The surface covered by the starting nanobody was a mixed one: a stretch of β-strand with exposed backbone, flanked by helices bearing both hydrophobic and charged side chains. It belonged to a putative endonuclease containing a URI domain. All structures and binding outcomes described here were predicted by computation, and none was measured.

Target sequence: MYTVYAIKSTVANRIYVGFTSDLKRRMREHNSGKTKSTKGFMPWKLIFTEEVEPRVLARIREKYWKSGIGKKKLKSLISDL

Starting nanobody: QVQLQESGGGLVQPGGSLRLSCAASGLISSIIYMSWYRQAPGKERELVATTYARGDITQYADSVKGRFTISRDNAKNTVSLQMNSLKPEDTAVYYCNLLRNYGTDIDEYWGQGTQVTVSS

Here is the predicted structure of the unmutated complex.
């Protein structure tokens, strides 16, 4: 099973979207500087998940949440607004 | 640290309704969402519905759309699942789930489950 997820930077107005088969491991990678695209804006907080099968569909859902429309919806989940 | 207590399960005839409730207690902060899962005998546990602590995003399994409604009461840290038009295939143990941020980690909590049986 795959998890499509979104994370919000605690230091900048940035949302990152990805998918993973191991959400806890992936969150630790983002928050330990092991991911080039996210290390510059650590720490990150999880704001959204969506469980998806199979992997092909998970990639389609990831693309949706990365889109402008998807990110607009994700911004409604940010508690410090 | 966080405890979840489900209630509202029981035996109901096909076409009937039940309302499940889940109360969260303990150190409750930085909640991302609360969810209902279910597990029928011999099957894997499946997501039924999710509601986010903020925003208006809810998620439903296709099999329950239009019949089940998830809602939350932020003042009581309670999530409910209104289950209408119940079918025998809805028979399962229903589990409450909570996901939160804790520092740079995520924490997940599960209730002990409540049985729902739909039978004539």

Residues are numbered sequentially along each chain, without an antibody numbering scheme. Every swap was made in the binder, on the running best of the time.

## Round 1: D56E

D56, in CDR2, only grazed target S76. As a result of D56E, predicted affinity was neither gained nor lost, and the swap was not kept. The longer acid made the same marginal contact, which suggests that the extra reach found no partner.

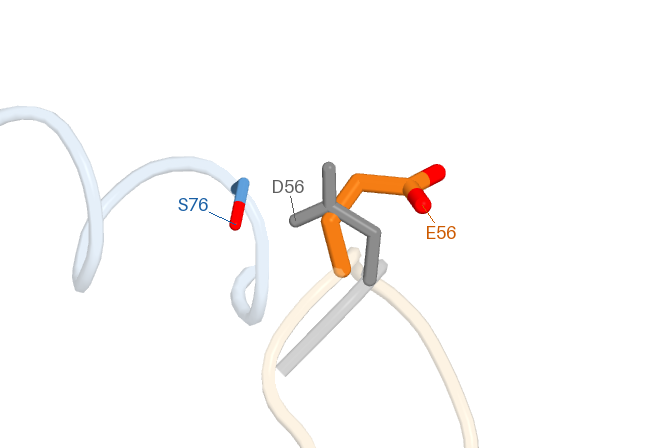
D56E beside target S76, with the old side chain gray, the new one orange and target residues blue. Dashes in these pictures mark polar contacts in a single prediction; only those that persist from model to model count as bonds in the text.

## Round 2: Y52F

Y52, in CDR2, lay against target F48 and L77 and hydrogen-bonded to the backbone of T49. The binder with Y52F was expected to bind more avidly, and it became the running best. Phenylalanine packed against all three residues, although that hydrogen bond and another from binder Y33 to T49 disappeared. In this background, the ring's hydrophobic contact apparently mattered more than the hydroxyl.

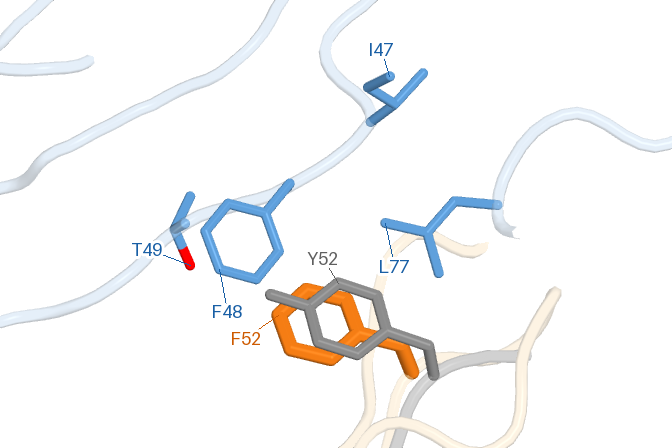
Y52F with target I47, F48, T49 and L77.

## Round 3: G55L/N101Y

G55, in CDR2, brushed target S76 and L77, while N101, in CDR3, rested on K45 and hydrogen-bonded to the L46 backbone. In the prediction, the double variant fell far short of the running best and was dropped. It could not be placed reliably on the target. Either larger side chain might have crowded the interface, but their effects could not be separated.

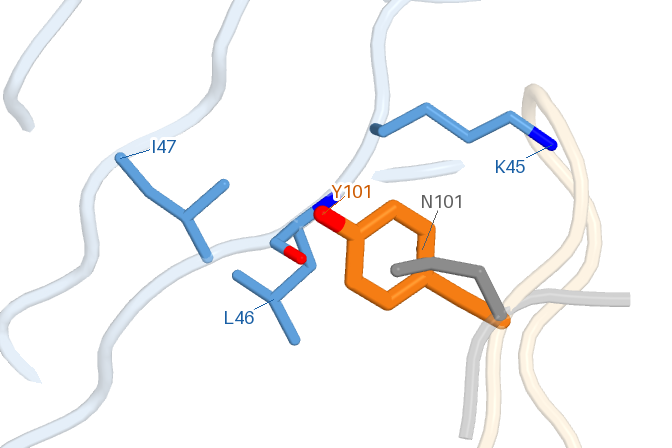
N101Y, laid onto the earlier pose, with target K45, L46 and I47.

## Round 4: I106T

I106, in CDR3, sat against target L23, K24, M27 and L46. With I106T, modelled engagement was severely impaired, and isoleucine stayed. No dependable binding arrangement emerged, probably because the smaller, polar threonine covered this largely hydrophobic patch poorly.

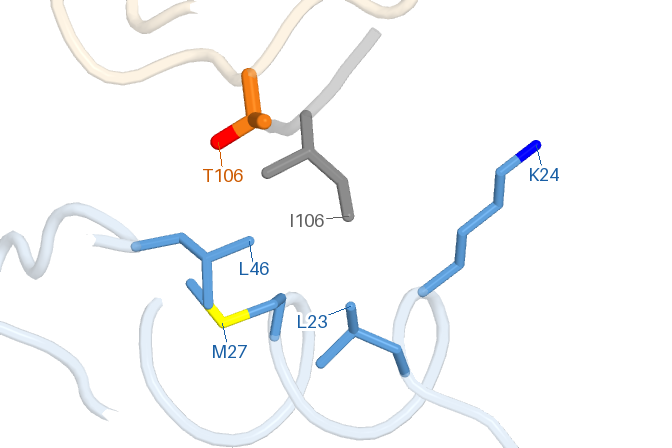
I106T with target L23, K24, M27 and L46.

## Round 5: L99I

L99, in CDR3, made only light contact with target L46. L99I lowered predicted affinity sharply and was discarded. Isoleucine had no stable contact with the target, but so small a loss does not explain the result. Branching nearer the backbone may have disturbed the loop.

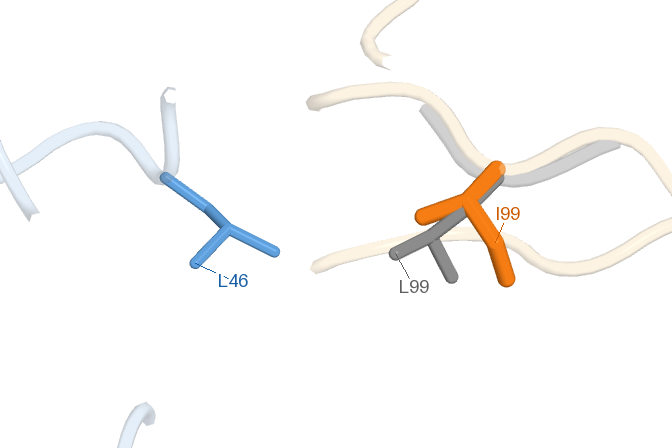
L99I near target L46.

## Round 6: G55E

G55E on its own replaced the glycine that skimmed target S76 and L77. Computed binding went down steeply, so glycine was retained. The binder's position became uncertain, as it had when leucine occupied this site. The CDR2 turn may need glycine's flexibility or lack room for a side chain.

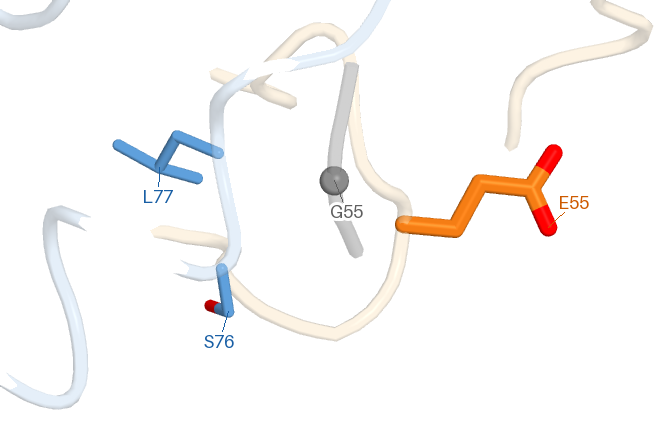
G55E with target S76 and L77.

## Round 7: R54Y/T104N

R54, in CDR2, leaned on target L77, and T104, in CDR3, touched N31 and bonded to it through its own backbone. The pair cost predicted affinity and was set aside. The binder docked differently, with Y54 hydrogen-bonding to target E51 and N104 meeting R61, Y64 and K73. These new contacts apparently did not make up for the old arrangement, though neither swap could be blamed alone.

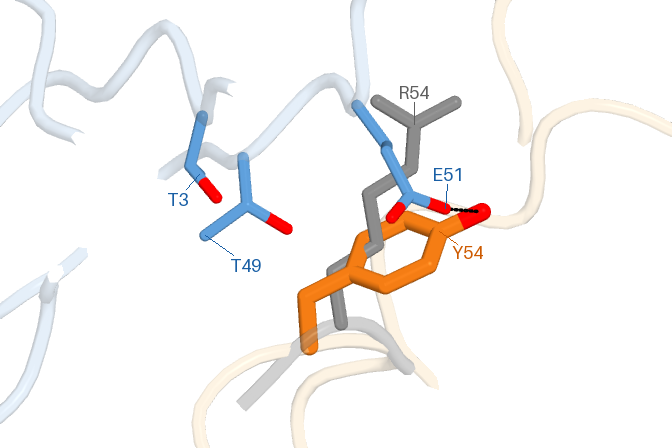
R54Y, with the old binder laid onto the new pose, beside target T3, T49 and E51.

## Round 8: F52W

F52 was in contact with target F48, T49 and L77. The binder with F52W was expected to bind far less avidly than the running best, which stood. The model gave no trustworthy placement, perhaps because the double ring was too bulky for a site that suited a single one.

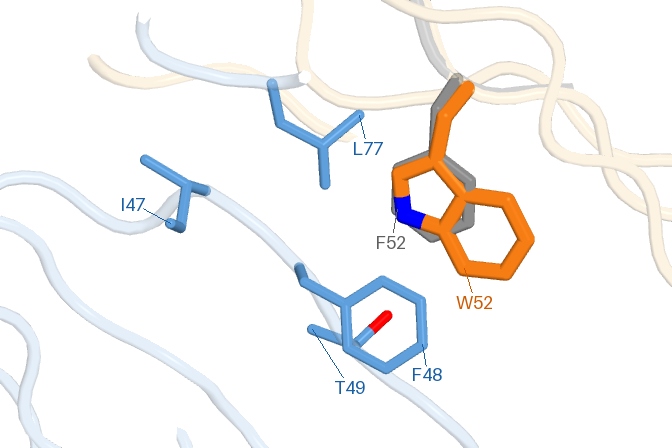
F52W with target I47, F48, T49 and L77.

## Round 9: T58E/I106Y

T58, in CDR2, had no consistent target contact, whereas I106 covered target L23, K24, M27 and L46. This variant was predicted to outperform the running best, and both swaps were carried forward.

E58 stayed clear of the target. Y106 kept the whole patch and added a backbone hydrogen bond to K24, with which binder D105 now formed a salt bridge. Binder Y33 regained its bond to T49, while contacts with target K45 and between binder F52 and T49 were lost. A broad ring plausibly suited the patch, but a contribution from E58 could not be excluded.

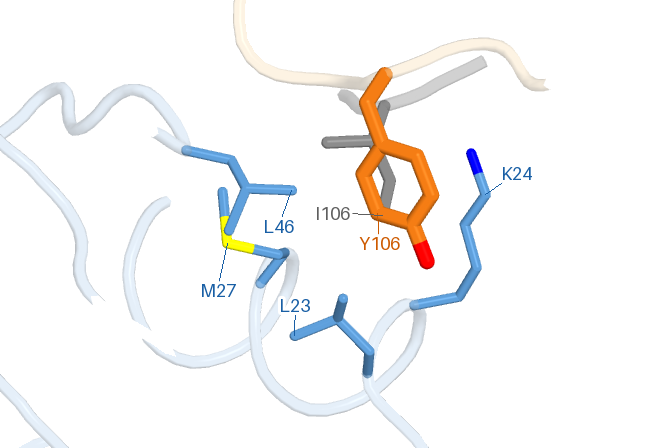
I106Y with target L23, K24, M27 and L46.

## Round 10: I57L

I57, in CDR2, nestled against target F48, W65, K73 and L77. With I57L, modelled engagement was preserved, and the running best did not change. Leucine lost K73 but held the three hydrophobic partners, and binder Q59 shifted its hydrogen bond from target T49 to E50. The site seemed to accept either isomer.

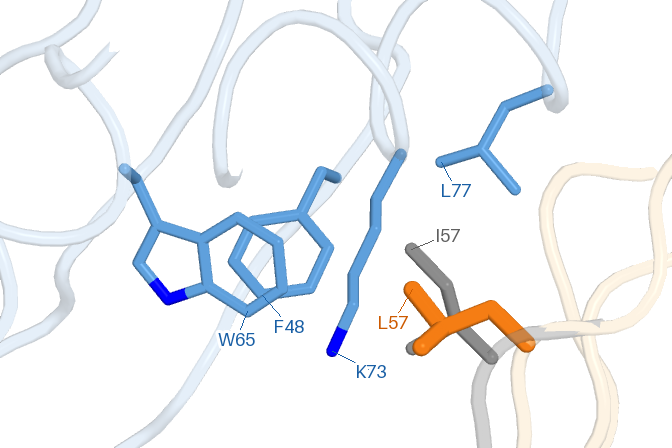
I57L with target F48, W65, K73 and L77.

## Round 11: F52Y

F52Y restored the original tyrosine where phenylalanine now touched target F48 and L77. It lowered predicted affinity greatly and was rejected. No reliable complex was obtained. Since the starting design had accommodated tyrosine, the penalty presumably depended on the surrounding residues.

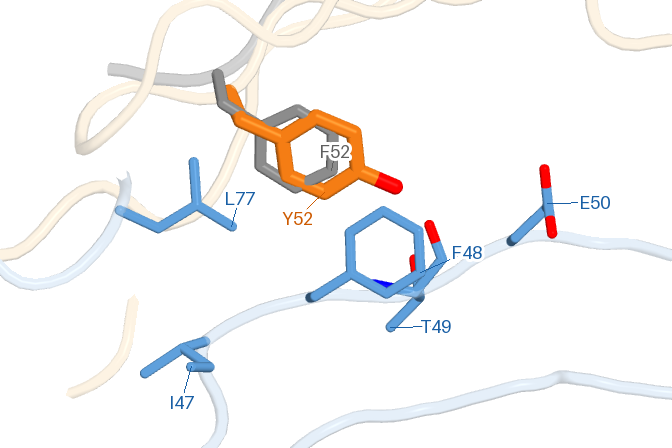
F52Y, laid onto the earlier pose, with target I47, F48, T49, E50 and L77.

## Round 12: R54S/Q59F

R54 contacted target L77 and hydrogen-bonded to S79, while Q59, also in CDR2, bonded to the T49 backbone. Computed binding dropped heavily with the two swaps, and neither was kept. The docking was left unresolved. Serine lacks arginine's reach and phenylalanine cannot replace glutamine's hydrogen bond, so either could have been responsible.

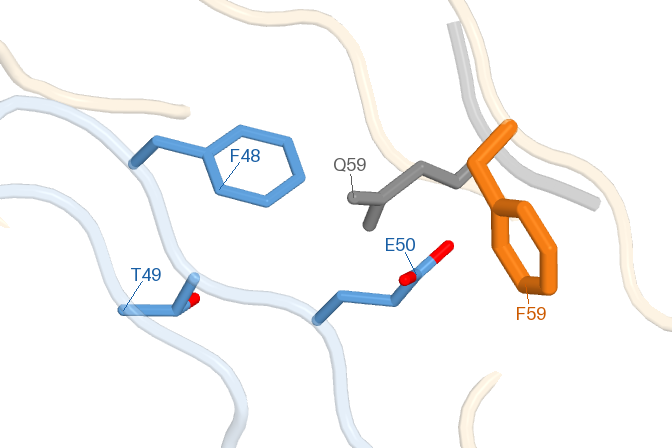
Q59F, laid onto the earlier pose, with target F48, T49 and E50.

## Round 13: I28V

I28, in CDR1, had no lasting contact with the target. I28V brought neither gain nor loss in predicted affinity and was not adopted. Binder N101 regained contact with target K45, but valine itself remained outside the interface, which probably made the trimming harmless.

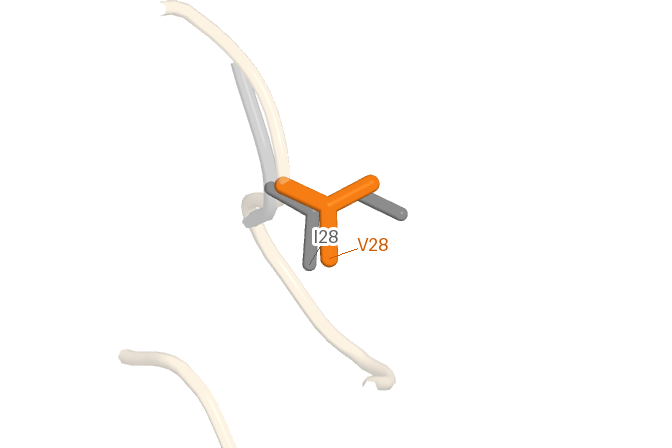
I28V, with no target residue close enough to be drawn.

## Round 14: Y33K

Y33, in CDR1, packed against target T49 and hydrogen-bonded to it. The binder with Y33K was expected to bind more avidly and took over as the running best. Lysine bonded to both the side chain and the backbone of T49, while binder Q59 moved from that backbone to E50. A flexible hydrogen-bond donor seemed to fit this exposed strand better than a rigid ring.

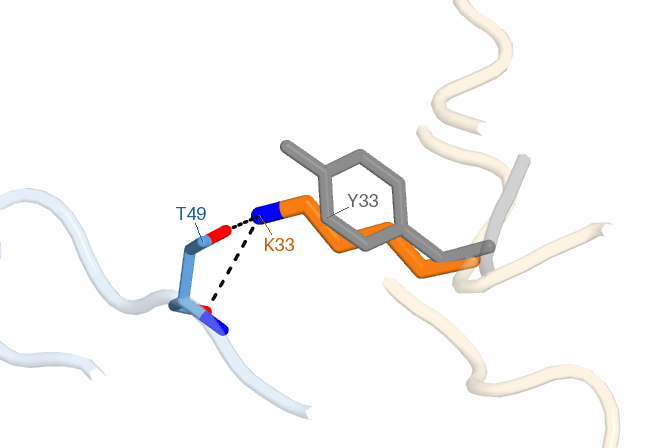
Y33K with target T49.

## Round 15: F52S

F52 still rested on target F48 and L77. The F52S variant was predicted to underperform the running best by a wide margin and was abandoned. Serine scarcely reached L77, and binder R54 also lost its contact there. Removing the ring likely left this hydrophobic patch uncovered.

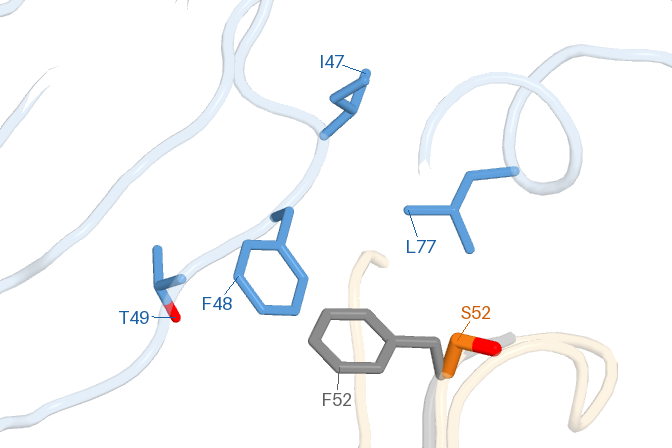
F52S with target I47, F48, T49 and L77.

## Round 16: I57T/T104L

I57 lay against target F48, W65, K73 and L77, and T104 against N31. With both swaps, modelled engagement held level, and the running best stayed. T57 only grazed K73 and L77, while L104 settled on target P43 and K45. New packing may have offset the loss, or neither position may have been critical.

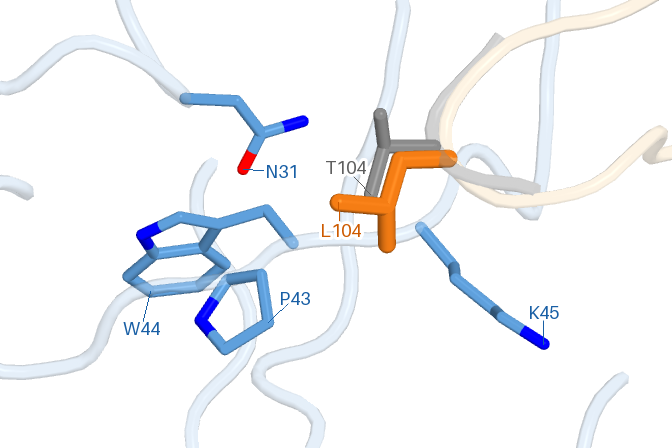
T104L with target N31, P43, W44 and K45.

## Round 17: F52Y

F52Y was tried again at the ring touching target F48 and L77, now with K33 in the binder. It left predicted affinity about unchanged, and phenylalanine remained. Tyrosine kept both contacts and bonded to the T49 backbone, while binder Y37 lost its bond to target E51. Only position 33 differed from round 11, suggesting that it influenced whether the hydroxyl was tolerated.

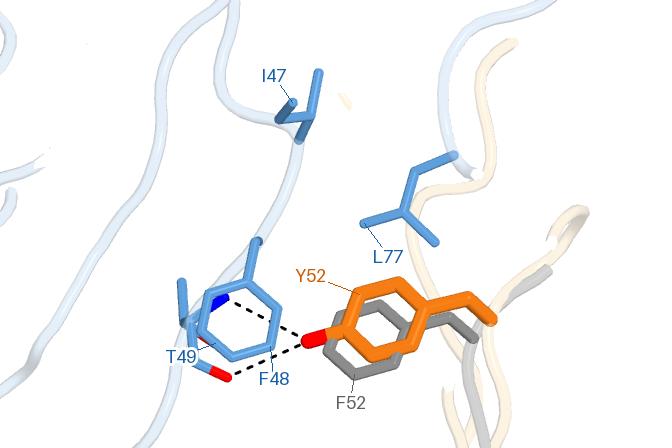
F52Y with target I47, F48, T49 and L77.

## Round 18: R54K

R54 lay along target L77 and formed a salt bridge with D80. With R54K, computed binding stayed flat, and arginine was retained. Lysine kept the L77 contact without the salt bridge, implying that this charge pair added little.

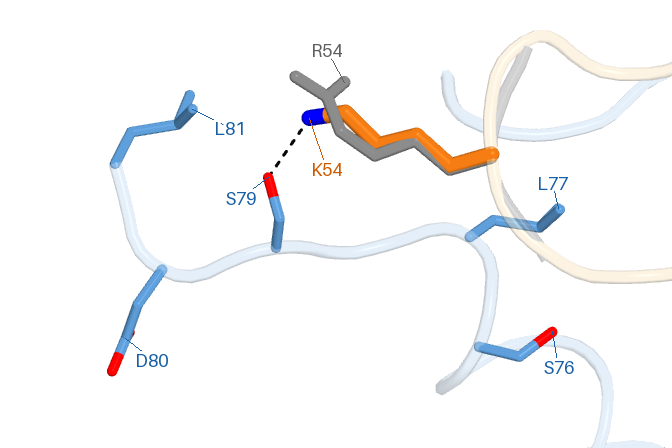
R54K with target S76, L77, S79, D80 and L81.

## The resulting interface

The best design overall came from round 14 and carried Y33K/Y52F/T58E/I106Y. It was predicted to bind far better than the start, with a confidently modelled interface.

Final nanobody: QVQLQESGGGLVQPGGSLRLSCAASGLISSIIKMSWYRQAPGKERELVATTFARGDIEQYADSVKGRFTISRDNAKNTVSLQMNSLKPEDTAVYYCNLLRNYGTDYDEYWGQGTQVTVSS

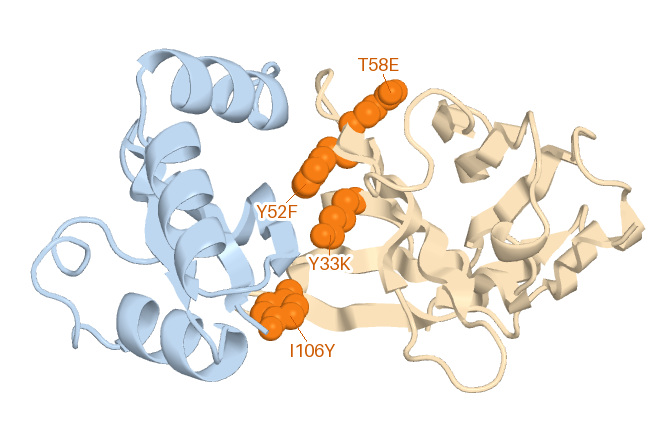
The final complex, with the target pale blue, the binder pale orange and the side chains that differ from the start as orange spheres.

The predictions favored covering two hydrophobic patches and hydrogen-bonding to the strand between them. Target F48 and L77 called for a single aromatic ring at binder position 52, with phenylalanine the most dependable. Target L23, M27 and L46, together with K24, called for a sizeable, largely hydrophobic side chain at 106, where tyrosine, introduced alongside E58, did best. Along the strand, lysine was favored at 33 to bond with target T49. Binder N101, Q59 and framework Y37 bonded to target L46, E50 and E51, respectively, and binder I32 packed against L46 and I47.

Binder positions 28, 54, 56 and 57 accepted conservative swaps. The predictions argued against serine or tryptophan at 52, threonine at 106, isoleucine in place of L99 and replacing G55, even though those last two residues hardly met the target.